The target is an anti-sigma factor antagonist from Nonomuraea.

Target sequence: MAGLILNNRPLPGGVLIVVSGEVDATNAGQLETYIIDHCRPGEHVVLDLSAMTFMDSHGLLALLHTHDFTHRHGADLHLAAVHPMPLRVLELAGIHWALNIHPDVRQASAAISASRHHGPSRRGRCEPDRQPGSG

Starting nanobody, numbered sequentially along the chain: QVQLVESGGGLVQAGGSLRLSCAASGSSISNYVVGWYRQAPGKQRELVAAISASGLTIYADSVKGRFTLSRDNAKNTVYLQMNSLKPEDTAVYYCNVHLNGDYWGQGTQVTVSS

Here is the predicted structure of the unmutated complex.
């Protein structure tokens, strides 16, 4: 498989996930799982999509799951450097206006630094991560 | 801990309409993506439509303009309105919710006769 390559690194107030390759039915679940596994409650997620050259409806679903996941935990999903083809897919789906799309990672990073991401209540915080091996 | 029950399937002539319901019990689904998938005999299960907690919707190209997904959080239920049905829409339709893992209903049969 030509493959999806995923990397991550921390950002102030969030995590950067670098997505390389093409996203389709064969690997969209891998993308979703990777994002969720590397996102902590209250952390914003920035996807660097500069090397993601293709995305279909399964990729859209992964983004929708991720969007809801981050919002449940008091944070946001941000997309940076979306290629013309995946951007067109978002536009045709009619959801591009509801996502935080930025020209590049620097601007996405600035947006998460400026946002008020103290939304998670200290008392009503997110449920614990259920990954068995993480603890 | 969530149970999903699909209903509203049946036999309908081409050009007709059906409304599928996915009723959840055990846990609230209001904060999660709910999806509809379908599987025709001998084919892989395919995404039909999905709706986010905030009401964002996506649709497979084959159903755009004909199907409309909505949610009623007070009833813990998601609806798929299917209009202008075609024989190619014949399949078992499954509801899915993505909580701490994927939960699936038992499916409801939709048969569109020509």
């Amino acid at each position: 498989m030509a493959g999806l390559i995923l990397n991550n690194r921390p950002l102030p107030g969030g995590v950067l996930i670098v997505v390389s390759g093409e996203v389709d039915a064969t690997n969209a679940g891998q993308l979703e799982t990777y994002i969720i596994d590397h996102c902590r409650p209250g952390e914003h997620v920035v996807l660097d999509l500069s090397a993601m050259t293709f995305m279909d409806s399964h990729g859209l679903l992964a983004l929708l799951h991720t969007h809801d996941f981050t919002h449940r935990h008091g944070a946001d999903l941000h997309l940076a450097a979306v290629h013309p083809m995946p951007l067109r897919v978002l536009e045709l789906a009619g959801i591009h206006w509801a996502l935080n799309i930025h020209p590049d990672v620097r601007q996405a990073s600035a947006a998460i630094s400026a946002s008020r991401h103290h939304g998670p209540s200290r008392r009503g915080r997110c449920e614990p991560d259920r990954q068995p091996g993480s603890g | 801990q969530v149970q999903l029950v699909e209903s509203g399937g049946g036999l309908v002539q081409a050009g007709g309409s059906l409304r599928l319901s996915c009723a959840a019990s055990g846990s609230s689904i209001s904060n999660y993506v709910v999806g509809w998938y379908r599987q025709a005999p001998g084919k892989q299960r395919e995404l039909v439509a999905a709706i986010s907690a905030s009401g964002l919707t996506i649709y497979a190209d084959s159903v755009k303009g004909r199907f409309t997904l909505s949610r009623d959080n007070a009833k813990n239920t998601v609806y798929l309105q299917m209009n202008s049905l075609k024989p190619e829409d014949t399949a078992v339709y499954y509801c899915n919710v993505h909580l701490n893992g994927d939960y699936w209903g038992q499916g409801t049969q939709v048969t569109v006769s020509s």

Binding was never measured, and every structure and effect described here comes from a computational prediction.

The first mutant, V33H in the binder's CDR1, scores far below the starting design, which remains the parent. V33 rests against L64 and H65 in a target helix, whereas the histidine mutant cannot be placed on the target with confidence. A rigid, polar ring may be too large for the space the valine occupies.

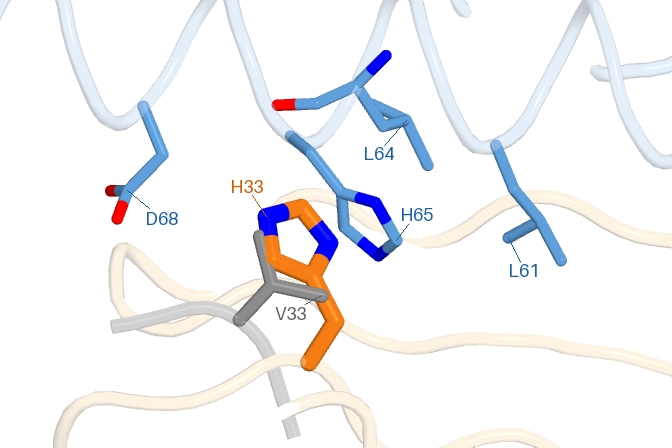
V33H, with the old side chain in gray, the new one in orange and target residues L61, L64, H65 and D68 in blue. In every panel, a dashed line is a polar contact in that particular model; the description keeps to bonds found in a majority of the models.

Combining Y32R, S52R and I58N makes predicted binding much weaker. In the parent, Y32 lies against target R72, S52 grazes L64 and D68, and I58 contacts the hydrophobic target residues L60, L61, L64 and I95. No reliable complex emerges for the mutant. Charge repulsion at 32, crowding at 52 and lost hydrophobic contact at 58 are all plausible, but cannot be separated.

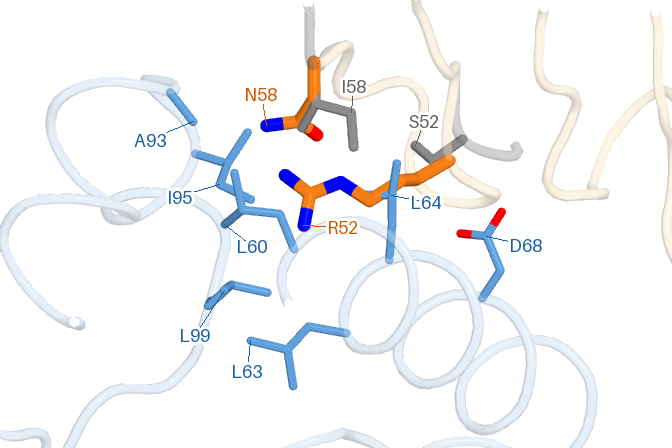
I58N and S52R, overlaid on the parent's pose, near target L60, L64, D68 and I95.

N100Q, in CDR3, leaves predicted binding essentially unchanged and is not kept. The asparagine touches target R130 and hydrogen-bonds to it through its own backbone, while the glutamine lies against D129 instead. Neither contact with the target's C-terminal tail seems to count for much.

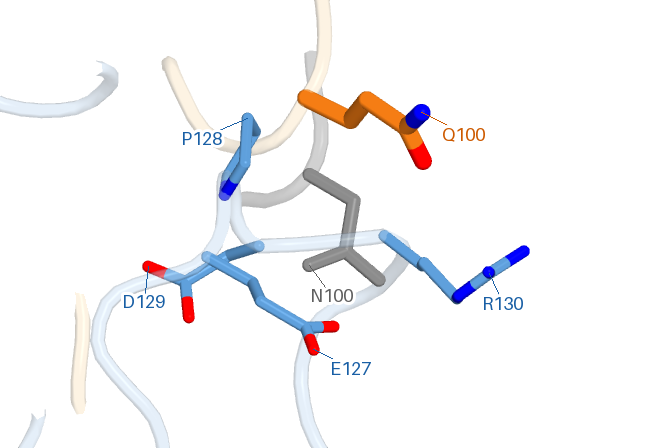
N100Q beside target residues E127 to R130.

S52Y, in CDR2, is strongly disfavored by the calculation. The serine makes only glancing contact with target L64 and D68, and with tyrosine the binding mode becomes uncertain. The light contact probably does not mean there is room for an aromatic ring.

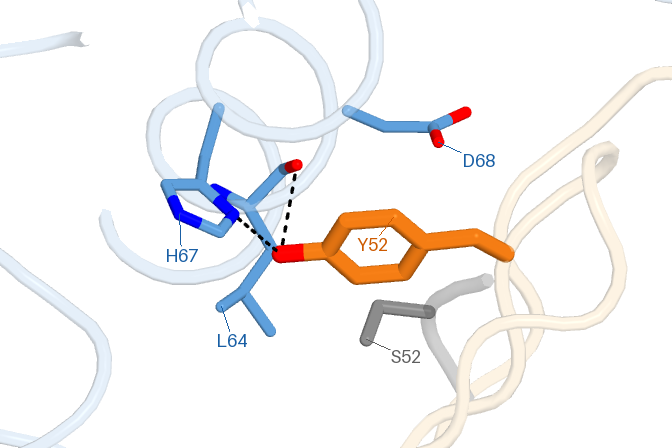
S52Y with target L64, H67 and D68.

For L56N, also in CDR2, the predicted effect is strongly negative. The leucine sits against target L64, W97 and A98, and the mutant has no dependable pose. Asparagine is similar in size but polar, which suggests that this patch needs a hydrophobic partner.

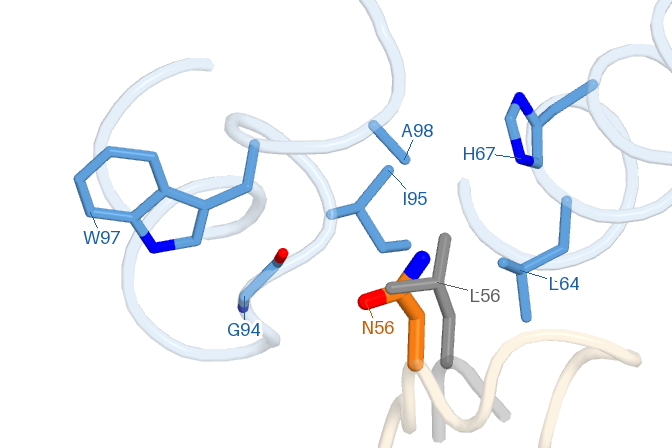
L56N among target L64, H67, I95, W97 and A98.

The triple replacement N31D, Y32W and L56E scores far below the parent. Binder N31 and Y32 both lean on target R72, with N31 adding a backbone hydrogen bond, but the mutant's contacts cannot be established. Placing a carboxylate on the hydrophobic patch under L56 is a likely liability, although the other two replacements may contribute.

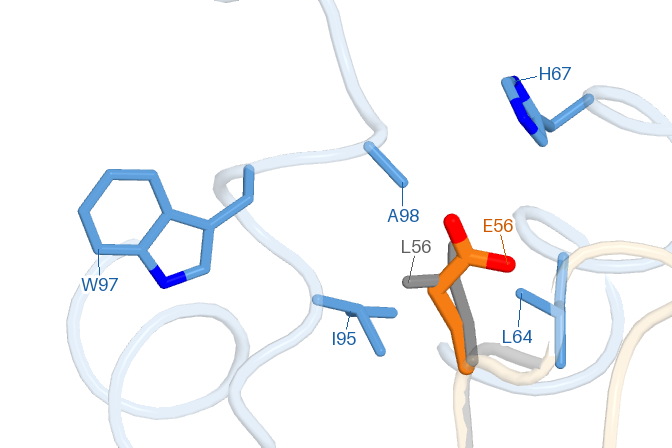
L56E with target L64, H67, I95, W97 and A98.

V33M is predicted to weaken binding. The methionine keeps the valine's contacts with target L64 and H65 and also reaches L61. The added contact brings no net benefit, perhaps because a long, flexible side chain fits here less well than a compact one.

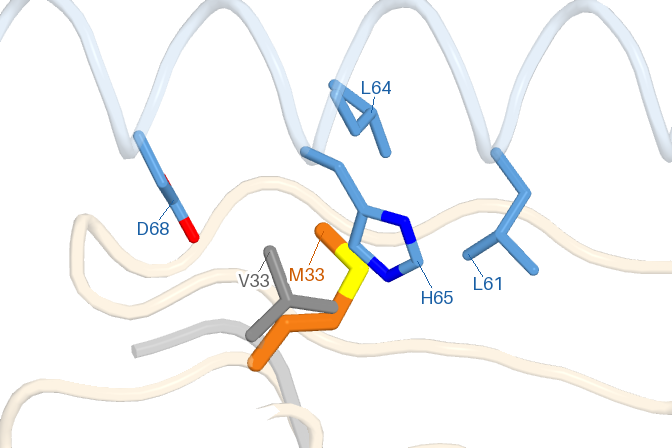
V33M with target L61, L64, H65 and D68.

With N31W, A50V and L56Y together, predicted binding is far weaker. All three add bulk: at 31 beside target R72, at 50 where alanine only brushes L61 and L64, and at 56 against L64, W97 and A98. The mutant does not dock convincingly. Crowding is a reasonable explanation, though no single replacement can be blamed.

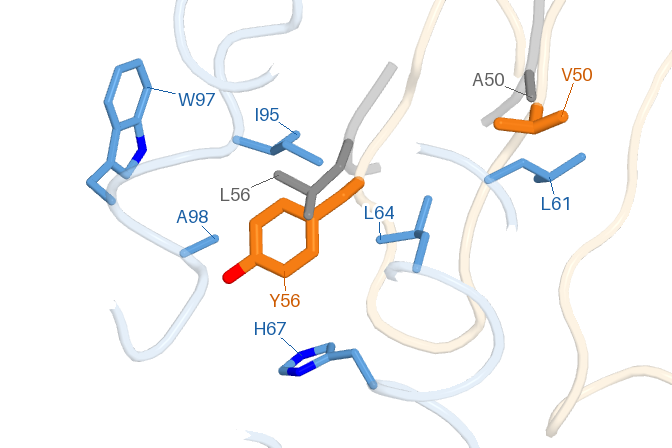
L56Y and A50V near target L61, L64, W97 and A98.

N31D alone has a neutral predicted effect, and the parent is retained. The backbone hydrogen bond to target R72 survives, the packing against it is lost, and no salt bridge appears. A bond made by the main chain can tolerate a change of side chain, and this replacement is unlikely to have caused the earlier triple mutant's decline by itself.

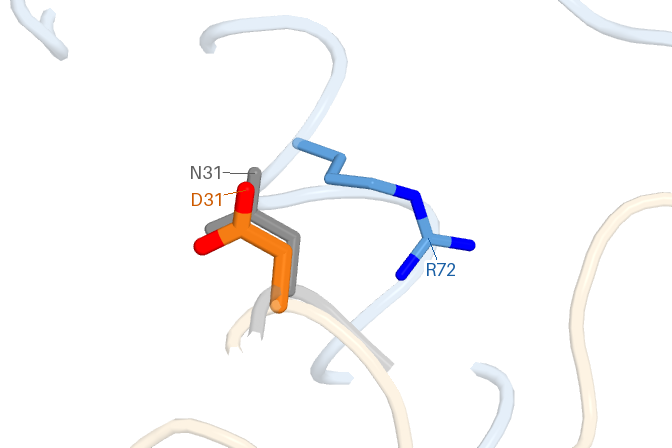
N31D beside target R72.

The calculation heavily disfavors the combination of Y32W, L56H and T57F. It enlarges the ring lying against target R72, puts a polar ring on the patch formed by L64, W97 and A98, and adds bulk where threonine just reaches A93 and I95. No trustworthy pose results. Losing L56 is again a suspect, but its share is unknown.

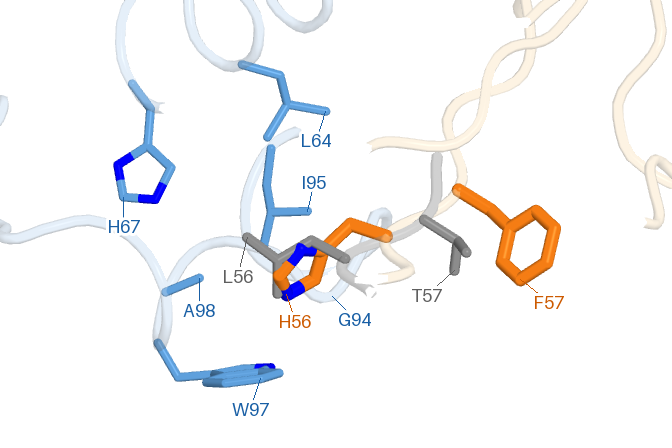
L56H and T57F near target L64, H67, I95, W97 and A98.

I58M, in CDR2, scores below the parent. Isoleucine touches target L60, L61, L64 and I95, while methionine keeps only L60 and L64. Both are hydrophobic, so the branched shape of isoleucine appears to be what lets it cover this surface.

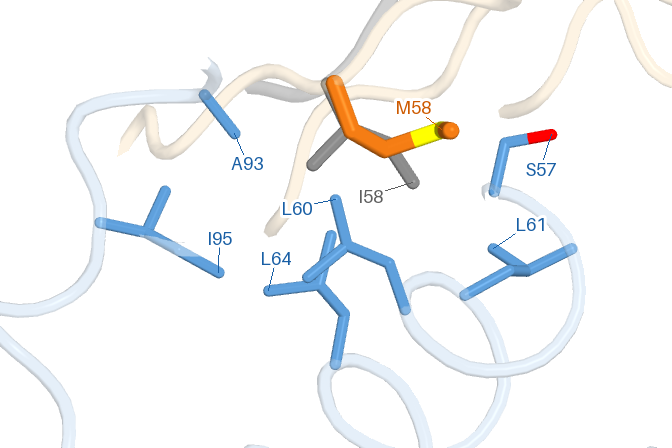
I58M among target L60, L61, L64 and I95.

The predicted effect of A53V is negative. The hydrogen bond from the binder backbone to target D68 persists, and the valine now also presses against that aspartate. Extra nonpolar bulk beside a carboxylate may crowd it or hinder its solvation.

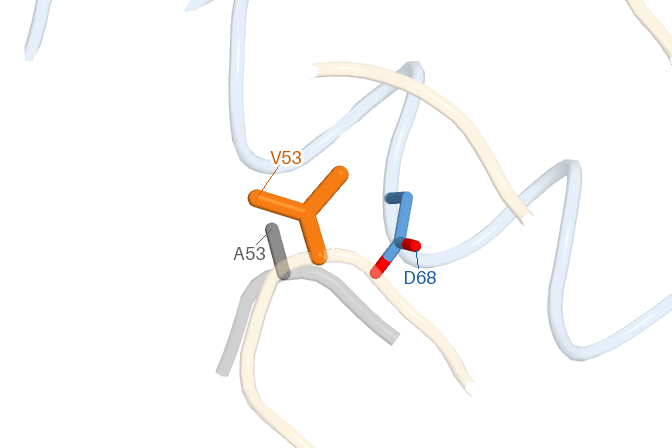
A53V beside target D68.

V33T is predicted to strengthen binding greatly, and this mutant becomes the parent. Threonine keeps the contact with target H65, loses the packing on L64, and hydrogen-bonds to D68 through both its side chain and its backbone. It has nearly the shape of valine, with a hydroxyl in place of one methyl. It thus seems to satisfy the aspartate without the bulk of histidine or methionine.

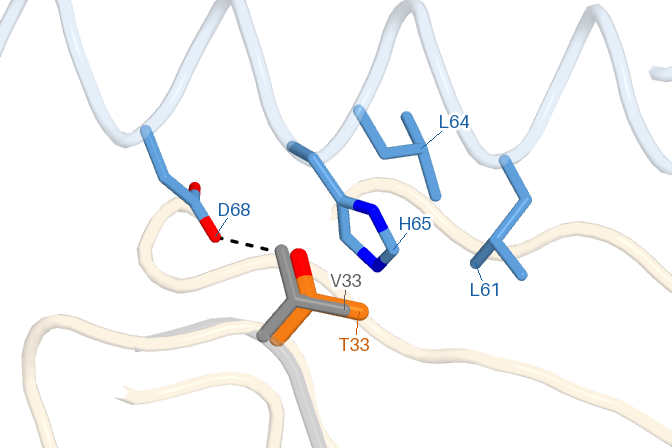
V33T with target L61, L64, H65 and D68.

On this background, L56I gives weaker predicted binding. Leucine in the new parent contacts target L64, I95 and A98, and isoleucine does the same, while binder H98 gains a hydrogen bond to target H65. These contacts do not explain the loss, although branching closer to the backbone may fit the site less well.

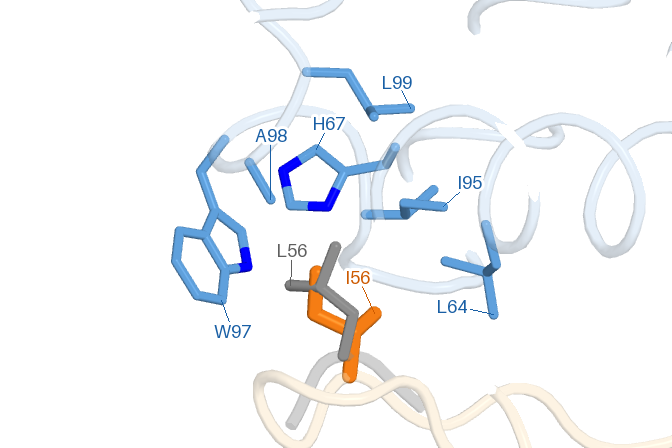
L56I among target L64, H67, I95, W97 and A98.

A50S scores far below the parent. The alanine makes only marginal contact with target L61 and L64, yet the serine mutant has no well-defined position on the target. One possibility is that its hydroxyl is enclosed beside the two leucines without a hydrogen-bonding partner.

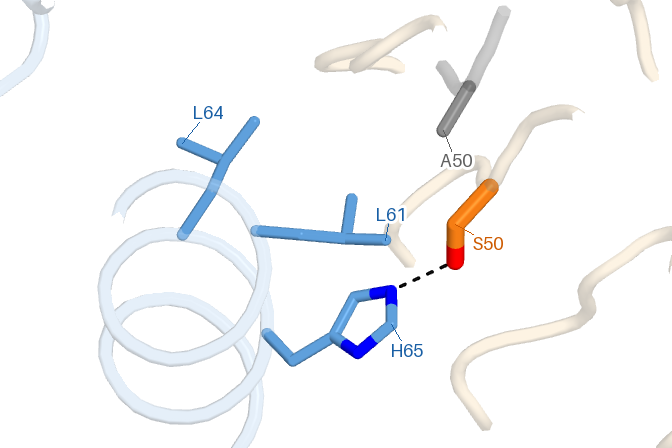
A50S with target L61, L64 and H65.

Together, T33I, T57N and N100H are predicted to weaken binding sharply, and the modelled complex becomes unreliable. In the parent, T57 scarcely reaches target A93 and I95, and N100 has no stable contact. Isoleucine at 33 adds bulk and removes the hydroxyl that bonds to D68, making it the likeliest cause, although it is not tested alone.

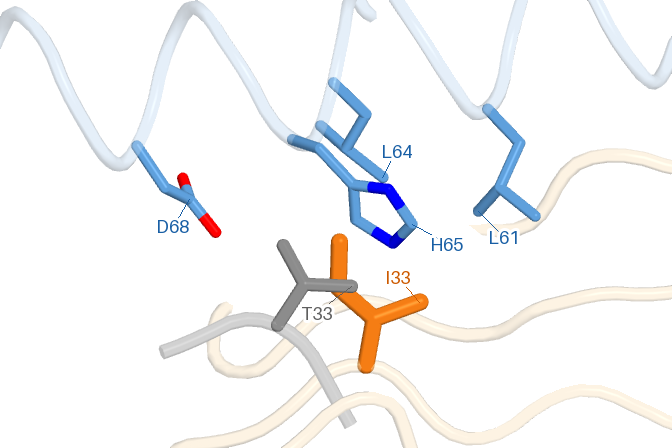
T33I with target L61, L64, H65 and D68.

H98D, in CDR3, is favored by the calculation and is carried forward alongside V33T. The histidine hydrogen-bonds to target E32 and packs against E32 and H65. The aspartate gives up these contacts and brings its negative charge close to that of E32. This would ordinarily be unfavorable, so the contacts do not account for the gain.

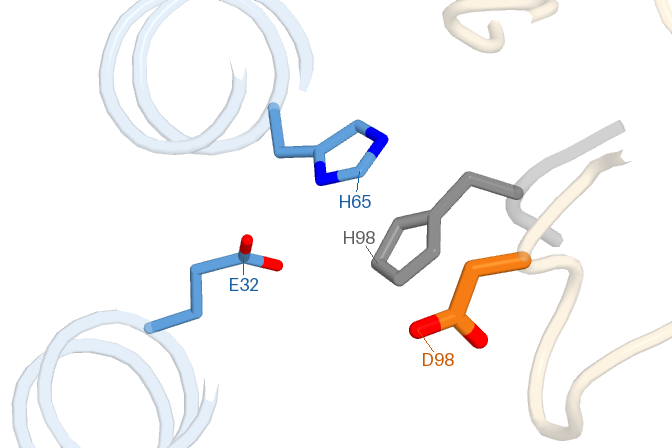
H98D with target E32 and H65.

Adding N31K, A53G and L99I has a positive predicted effect, and all three are kept. K31 retains the backbone hydrogen bond and packing with target R72, and G53 retains the backbone hydrogen bond to D68. Binder residue 99 has no persistent target contact before or after. Elsewhere, T33 gains packing on target L64. Glycine may let the loops settle closer to the helix, consistent with the penalty for valine at 53, but the gain belongs to the three replacements jointly.

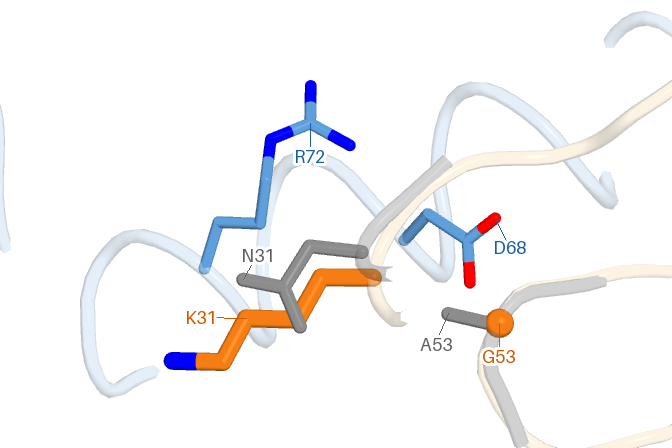
N31K and A53G with target D68 and R72.

This last mutant is the best design overall. It carries N31K, V33T, A53G, H98D and L99I, scores far above the starting nanobody and has a confidently predicted interface.

Final sequence: QVQLVESGGGLVQAGGSLRLSCAASGSSISKYTVGWYRQAPGKQRELVAAISGSGLTIYADSVKGRFTLSRDNAKNTVYLQMNSLKPEDTAVYYCNVDINGDYWGQGTQVTVSS

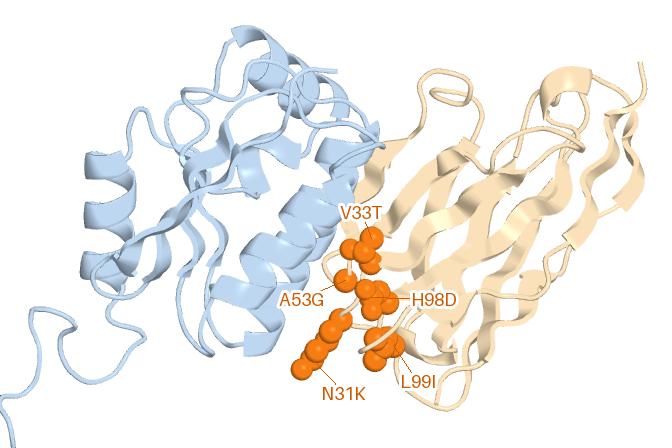
The final complex, with the target in pale blue, the binder in pale orange and the side chains that differ from the start as orange spheres.

For this target, the predictions favor a binder that covers the hydrophobic surface around L64 and hydrogen-bonds to the neighboring D68 and R72. On the hydrophobic side, they favor leucine at binder position 56, against target L64, H67, W97 and A98, and isoleucine at 58, against L60, L61, L64 and I95. Even conservative replacements at these two positions weaken predicted binding. Framework L47 extends the contact to target S57 and L61, but was never varied.

On the polar side, the clearest preference is for threonine at binder position 33, which in the final model packs on target L64 and H65 and hydrogen-bonds to D68 and the backbone of L64. Positions 31 and 53 bond to R72 and D68 through their main chains. The former tolerates several polar side chains, while the latter appears best kept small. Binder Y32 rests on R72 and was never replaced alone. In CDR3, aspartate is favored over histidine at 98 for reasons that remain unclear, and position 100 seems to matter little.

The calculations argue against larger side chains at 33, 52 and 53, and against polar ones at 50 and 56. Positions that make little contact can still be very sensitive, and an added contact helps only if the side chain suits its surroundings in both shape and polarity.